The starting design is a 124-residue nanobody set against a HIT domain-containing protein from Holosporaceae, whose sequence here may cover just one domain.

Target: MMALYDNNNPFAKIIRGEIPCDMLLEGTYCVIFHDINPQAKGHLLIVPKGFYTNFEDFLTNADETEILGFFKEVKEFLNKQNIKDGFRIITNQGKDAGQEIEHLHFHLLYGERLGSLKENPIS

Starting design: QVQLVESVGGLVQPGDSLRLSCAASGPSFHRLVIAWFRQVPGKEREFVSHINGKGRTEYADSVEGRFTISRDSAKRTVYLQMNTLAPEDTAAYYCAAAPPYIEDLRSPSSYISWGQGTLVTVSS

Folding the sequences together gives this model.
Amino acid sequence: MMALYDNNNPFAKIIRGEIPCDMLLEGTYCVIFHDINPQAKGHLLIVPKGFYTNFEDFLTNADETEILGFFKEVKEFLNKQNIKDGFRIITNQGKDAGQEIEHLHFHLLYGERLGSLKENPIS
Amino acid sequence: QVQLVESVGGLVQPGDSLRLSCAASGPSFHRLVIAWFRQVPGKEREFVSHINGKGRTEYADSVEGRFTISRDSAKRTVYLQMNTLAPEDTAAYYCAAAPPYIEDLRSPSSYISWGQGTLVTVSS
């Protein structure tokens, strides 16, 4: 069961221009901008423009044109950024992953050593 | 920001039929509500019909029974079949898109993207 999309979430407002944002990319399928609370030297948000609450919603309800278009724009952006020593891309879905905004977004982290995959690894 | 492009309208006689199409590109086609509005110069845009992503439809009273809205997901296109046209149907026709889960879909203010409009003229 998927949650209803709330058109007044912060990312929807940024996409509509109701909240000021310095866009690094304003594409057909996504926008990319700096996270206001960076967790690494490089911390960007890659935000699909479609009305999807999370990754499962996107995979289930977007058509192939939108899915491919989104990843093509991300690919072109990453080529332009030319991040030399690697990056991590994370999307959080649901309570255990700590998703607070119900609009699909991906964190792009780079520019330093990023540490373990999880804060408290099991071993 | 979905982009919408209407087909060319036309000049027809009373009683004729005409089909308009609205081609969509960009995000969320399958989630969007697509609507048709029409406007006579000097008047506000008037709701004609809408169809949501699941195919549920609604019509203005003035066109119900004569107009049919439909969608073709493979072509990313919405159609308005207009039958039994009358001079009162003469207007510029616009397609428009709204996000899902909007309660007032008869208001133009609920729509986030608009086509350029196409003229339909029904002669007397």

Residues are numbered sequentially along each chain, not by an antibody scheme. All structures are models, and every effect on binding is predicted from them, not measured.

The nanobody meets a surface made largely of loops. In CDR1, P27 rests against target K49, S28 hydrogen-bonds to target F51 and E66, H30 hydrogen-bonds to target D63, R31 pairs with target D57, and L32 lies against F51. In CDR3, P99, P100 and Y101 together cover target L4, Y5, N7 and F51. Framework R76 adds a salt bridge to D63. This design is the first lead, and each round alters the current lead.

## Round 1: Y101R

Y101R, in CDR3, scores far below the current lead. The tyrosine lies against target L4 and Y5, whereas the arginine variant cannot be placed reliably on the target. A flexible, charged side chain is probably a poor substitute for a ring on this largely nonpolar patch.

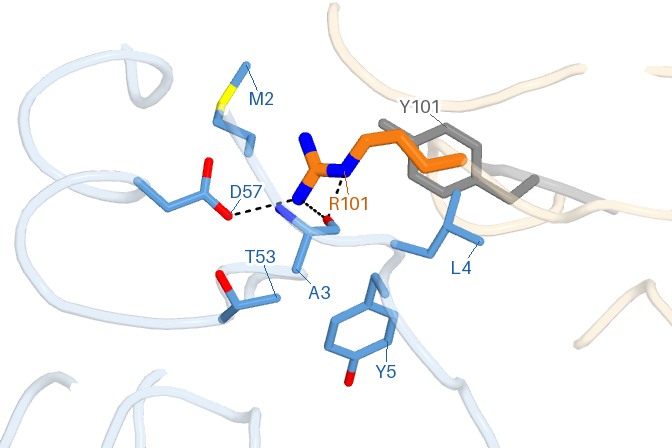
Y101R near target L4 and Y5, with the old side chain in gray, the new one in orange and target residues in blue. These views use one predicted model apiece and draw its polar contacts as dashes; the description keeps to bonds found in a majority of the models.

## Round 2: P99G

The predicted effect of P99G is strongly negative. This CDR3 proline contacts target N7 and F51, and with glycine the model finds no dependable arrangement. Losing the ring removes both contact surface and backbone restraint, and either may matter.

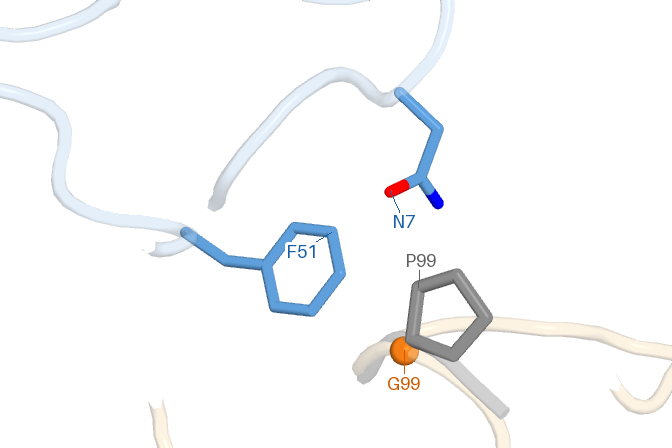
P99G beside target N7 and F51.

## Round 3: P27L/L32Y

The CDR1 pair P27L/L32Y scores well below the lead. Originally P27 touches target K49 and L32 touches target F51; afterwards the docking is uncertain. Larger side chains could crowd either site, but their effects cannot be separated.

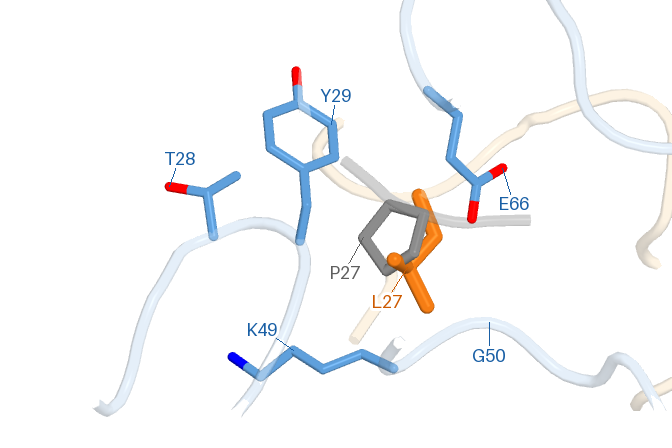
P27L near target Y29, K49 and G50.

## Round 4: G26F/H30V

For G26F/H30V, also in CDR1, the predicted effect is negative. G26 only grazes target T28 and Y29, while H30 hydrogen-bonds to target D63. The variant has no well-defined placement. Valine cannot make that side-chain bond and phenylalanine adds considerable bulk, so either could be responsible.

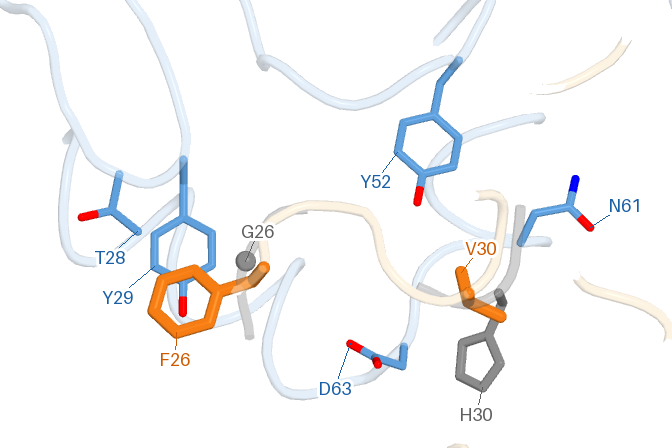
G26F/H30V with target T28, Y29, N61 and D63.

## Round 5: R31P

R31P scores below the current lead. The arginine forms a salt bridge with target D57, hydrogen-bonds to the F51 backbone and contacts Y52 and N61. Proline offers neither charge nor a hydrogen-bond donor, which may explain why the modelled complex becomes uncertain.

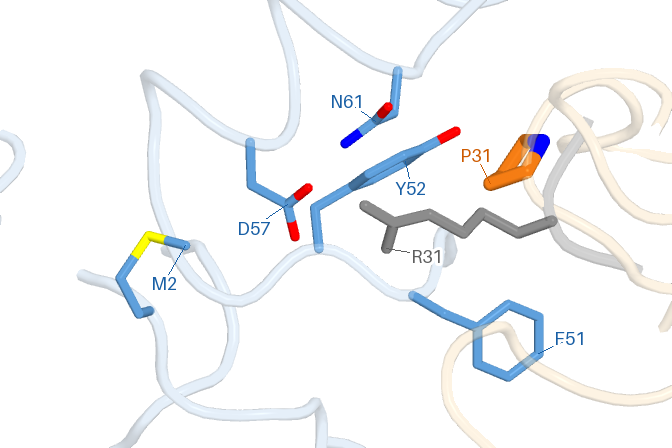
R31P among target F51, Y52, D57 and N61.

## Round 6: P27G

P27G has a large negative predicted effect. No trustworthy docking remains once the proline against target K49 is gone. Since the leucine-containing variant also fares poorly, proline's shape or its restraint on CDR1 may count for more than nonpolar bulk.

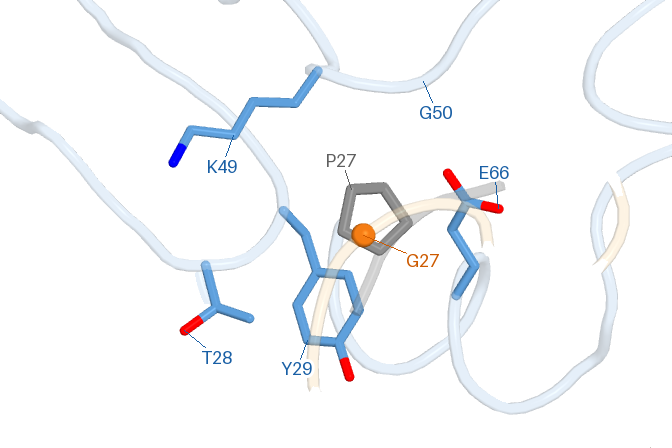
P27G near target K49, G50 and E66.

## Round 7: P99D

With P99D, the design scores below the lead. The proline's contacts with target N7 and F51 give way to an unresolved interface. Aspartate puts a charge beside an aromatic ring and, like glycine, lacks proline's rigidity, a plausible shared cause.

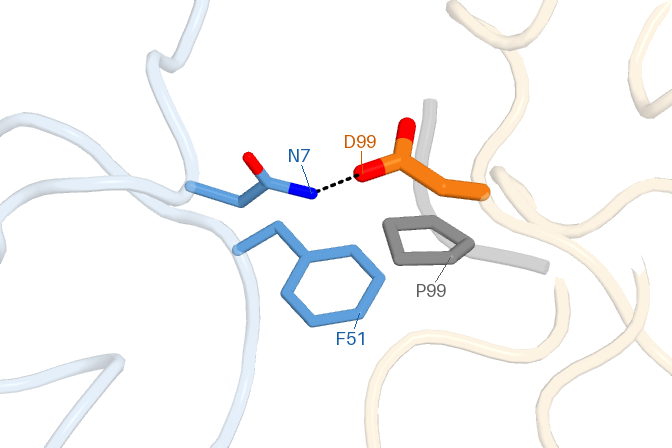
P99D next to target N7 and F51.

## Round 8: R31I/P99S

R31I/P99S scores far below the lead. Isoleucine cannot keep the salt bridge to target D57, serine replaces the ring against target F51, and the nanobody's position becomes doubtful. Both sites have proved sensitive alone, but their shares of this loss are unknown.

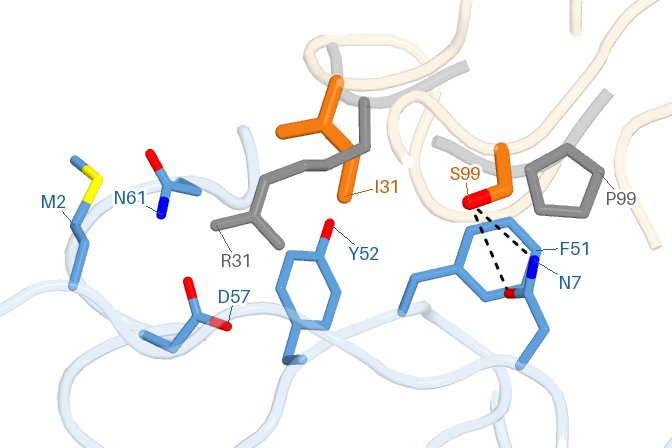
R31I/P99S with target N7, F51, D57 and N61.

## Round 9: S28P/P99I

The predicted effect is sharply negative for S28P/P99I. S28 hydrogen-bonds to the backbone of target F51 and, through its own backbone, to target E66; P99 contacts N7 and F51. The variant yields no credible docking. Proline at 28 lacks a backbone NH to offer E66, though the change at 99 could equally explain the result.

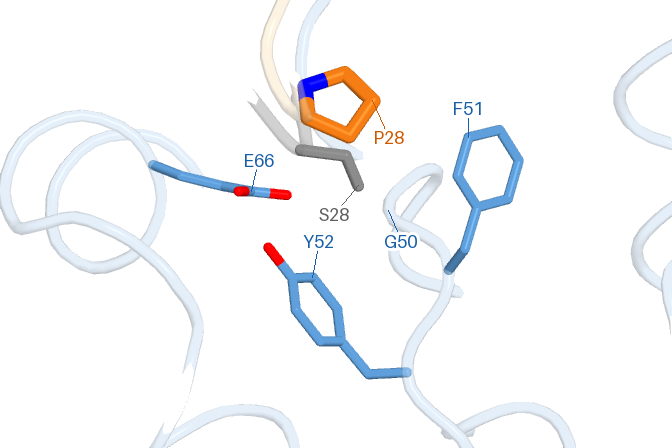
S28P near target G50, F51 and E66.

## Round 10: P100T

P100T scores about level with the lead, which stays unchanged. P100 touches target F51 and makes a backbone hydrogen bond to N7, while threonine holds no consistent contact. The binder also loses the H30 bond to D63, the P99 contact with N7 and the Y101 contact with L4. The contacts do not explain the neutral outcome.

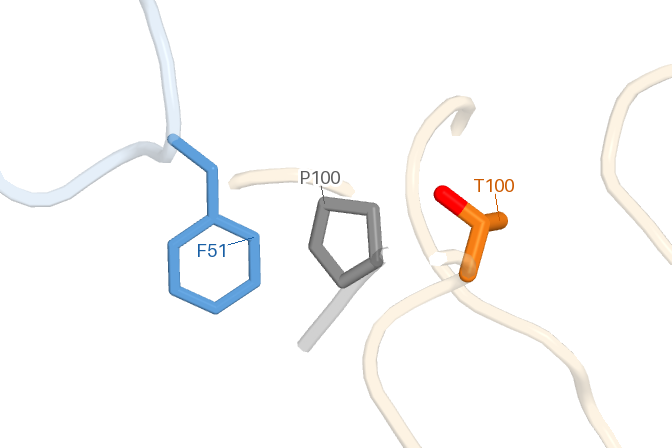
P100T beside target F51.

## Round 11: S28G

S28G scores above the current lead and is carried forward. Glycine gives up serine's contact and hydrogen bond with target F51 but keeps the backbone bond to target E66. The side chain thus appears dispensable, and removing it may let CDR1 settle more comfortably against the target.

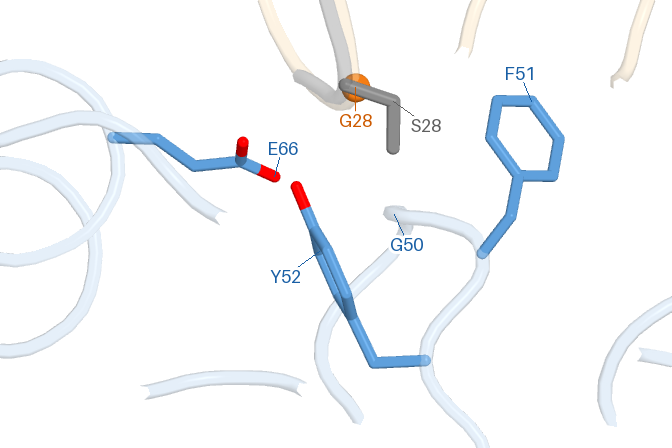
S28G near target G50, F51 and E66.

## Round 12: I102E

I102E, made on the S28G lead, has an essentially neutral predicted effect and is not kept. Isoleucine and glutamate both merely brush target N7. This CDR3 position seems peripheral enough to accept a charge.

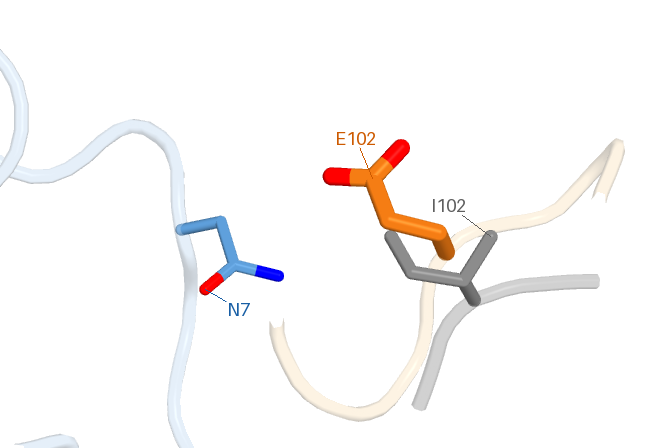
I102E near target N7.

## Round 13: G28T/R31K

G28T/R31K scores far below the current lead. In the lead, G28 bonds to target E66 and R31 engages target F51, D57 and N61; the variant has no reliable placement. Threonine adds a branched side chain, and lysine keeps the charge without arginine's several donor nitrogens. Neither substitution is isolated here.

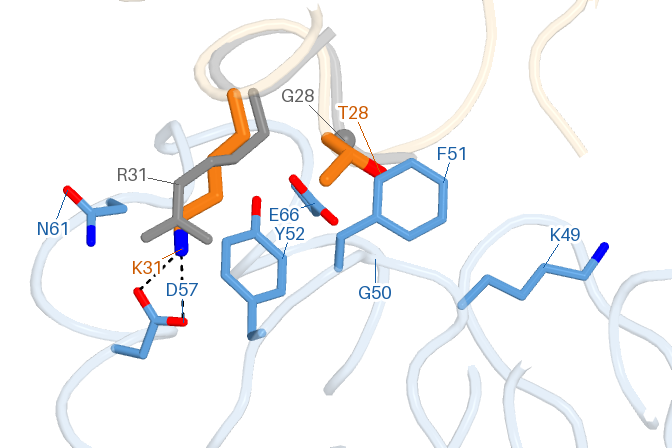
G28T/R31K with target F51, D57, N61 and E66.

## Round 14: G28I

On its own, G28I has a strongly negative predicted effect. The glycine's backbone bond to target E66 gives way to an uncertain docking. A bulky, branched residue probably does not fit where the loop approaches the target.

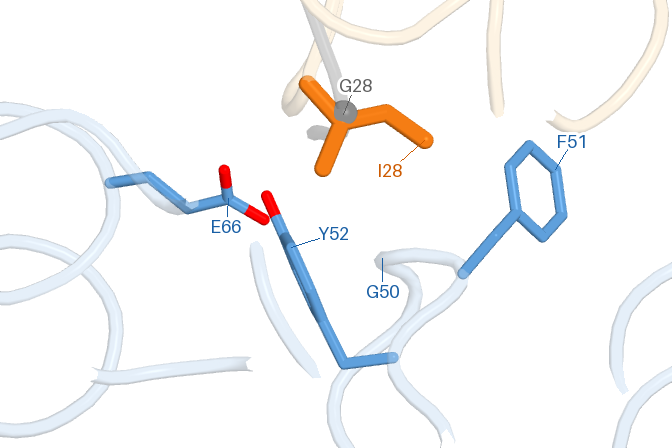
G28I near target G50, F51 and E66.

## Round 15: G28N

G28N scores below the lead. Asparagine keeps the bond to target E66, touches G50 and F51, and hydrogen-bonds to the F51 backbone. In CDR3, however, P100 loses N7 and F51, and Y101 loses Y5. Local gains appear to come at the expense of the other loop, consistent with limited room at position 28.

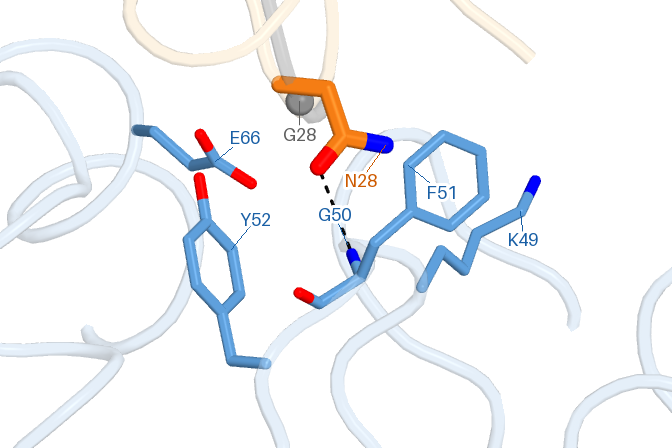
G28N against target G50, F51 and E66.

## Round 16: H30T/N52D

H30T/N52D scores far above the current lead and replaces it. Histidine hydrogen-bonds to target D63; threonine still touches D63 but bonds to the backbone of target N61 instead. Binder position 52, in CDR2, has no persistent target contact before or after. The new bond is a plausible contributor, but neither substitution is tested alone, and an indirect effect of D52 remains possible.

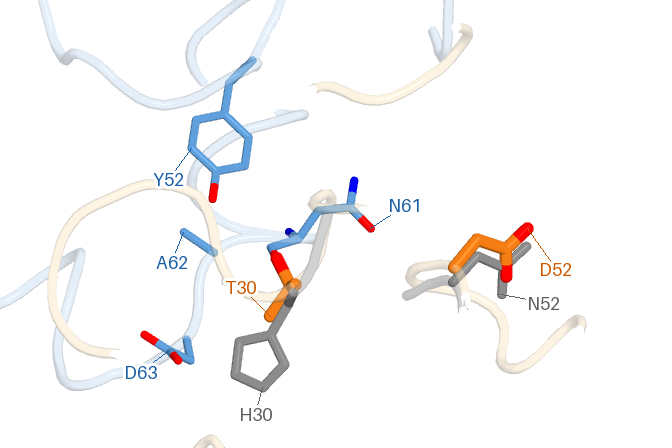
H30T/N52D with target Y52, N61, A62 and D63.

## The resulting design and the target's preferences

The best design overall carries S28G/H30T/N52D. It scores far above the starting design, and its predicted interface is of moderate confidence.

Final design: QVQLVESVGGLVQPGDSLRLSCAASGPGFTRLVIAWFRQVPGKEREFVSHIDGKGRTEYADSVEGRFTISRDSAKRTVYLQMNTLAPEDTAAYYCAAAPPYIEDLRSPSSYISWGQGTLVTVSS

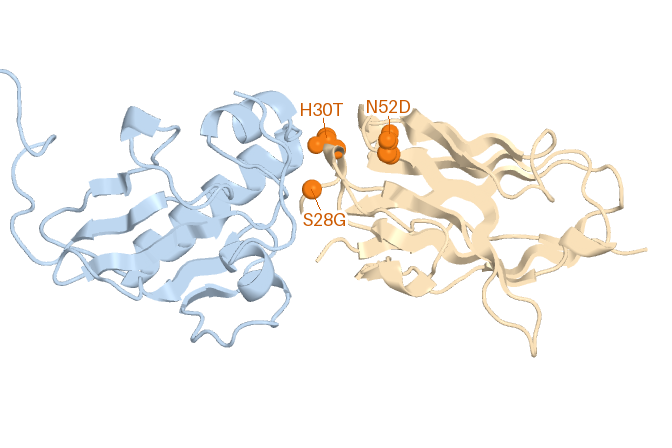
The final complex, with the target in pale blue, the binder in pale orange and the side chains that differ from the start as orange spheres.

The predictions favor a binder that surrounds target F51 with compact, nonpolar residues, here L32, P99 and P100, and covers target L4 and Y5 with an aromatic ring, Y101. They favor proline at binder positions 27 and 99, where every variant with a replacement scores lower. Positions 100 and 102 tolerate the one alternative tried at each.

On the acidic side of the site, the favored arrangement has binder R31 pairing with target D57 and bonding to the F51 backbone, while R76, never varied, pairs with D63. Glycine is preferred at 28, where the backbone alone reaches target E66. A small polar threonine at 30, bonding to the N61 backbone, is favored in combination with D52.

The predictions argue against bulk at 28, arginine at 101, and giving up P27, P99 or R31. Extra contacts at one position are not expected to help binding if they cost the other loop its hold on the target.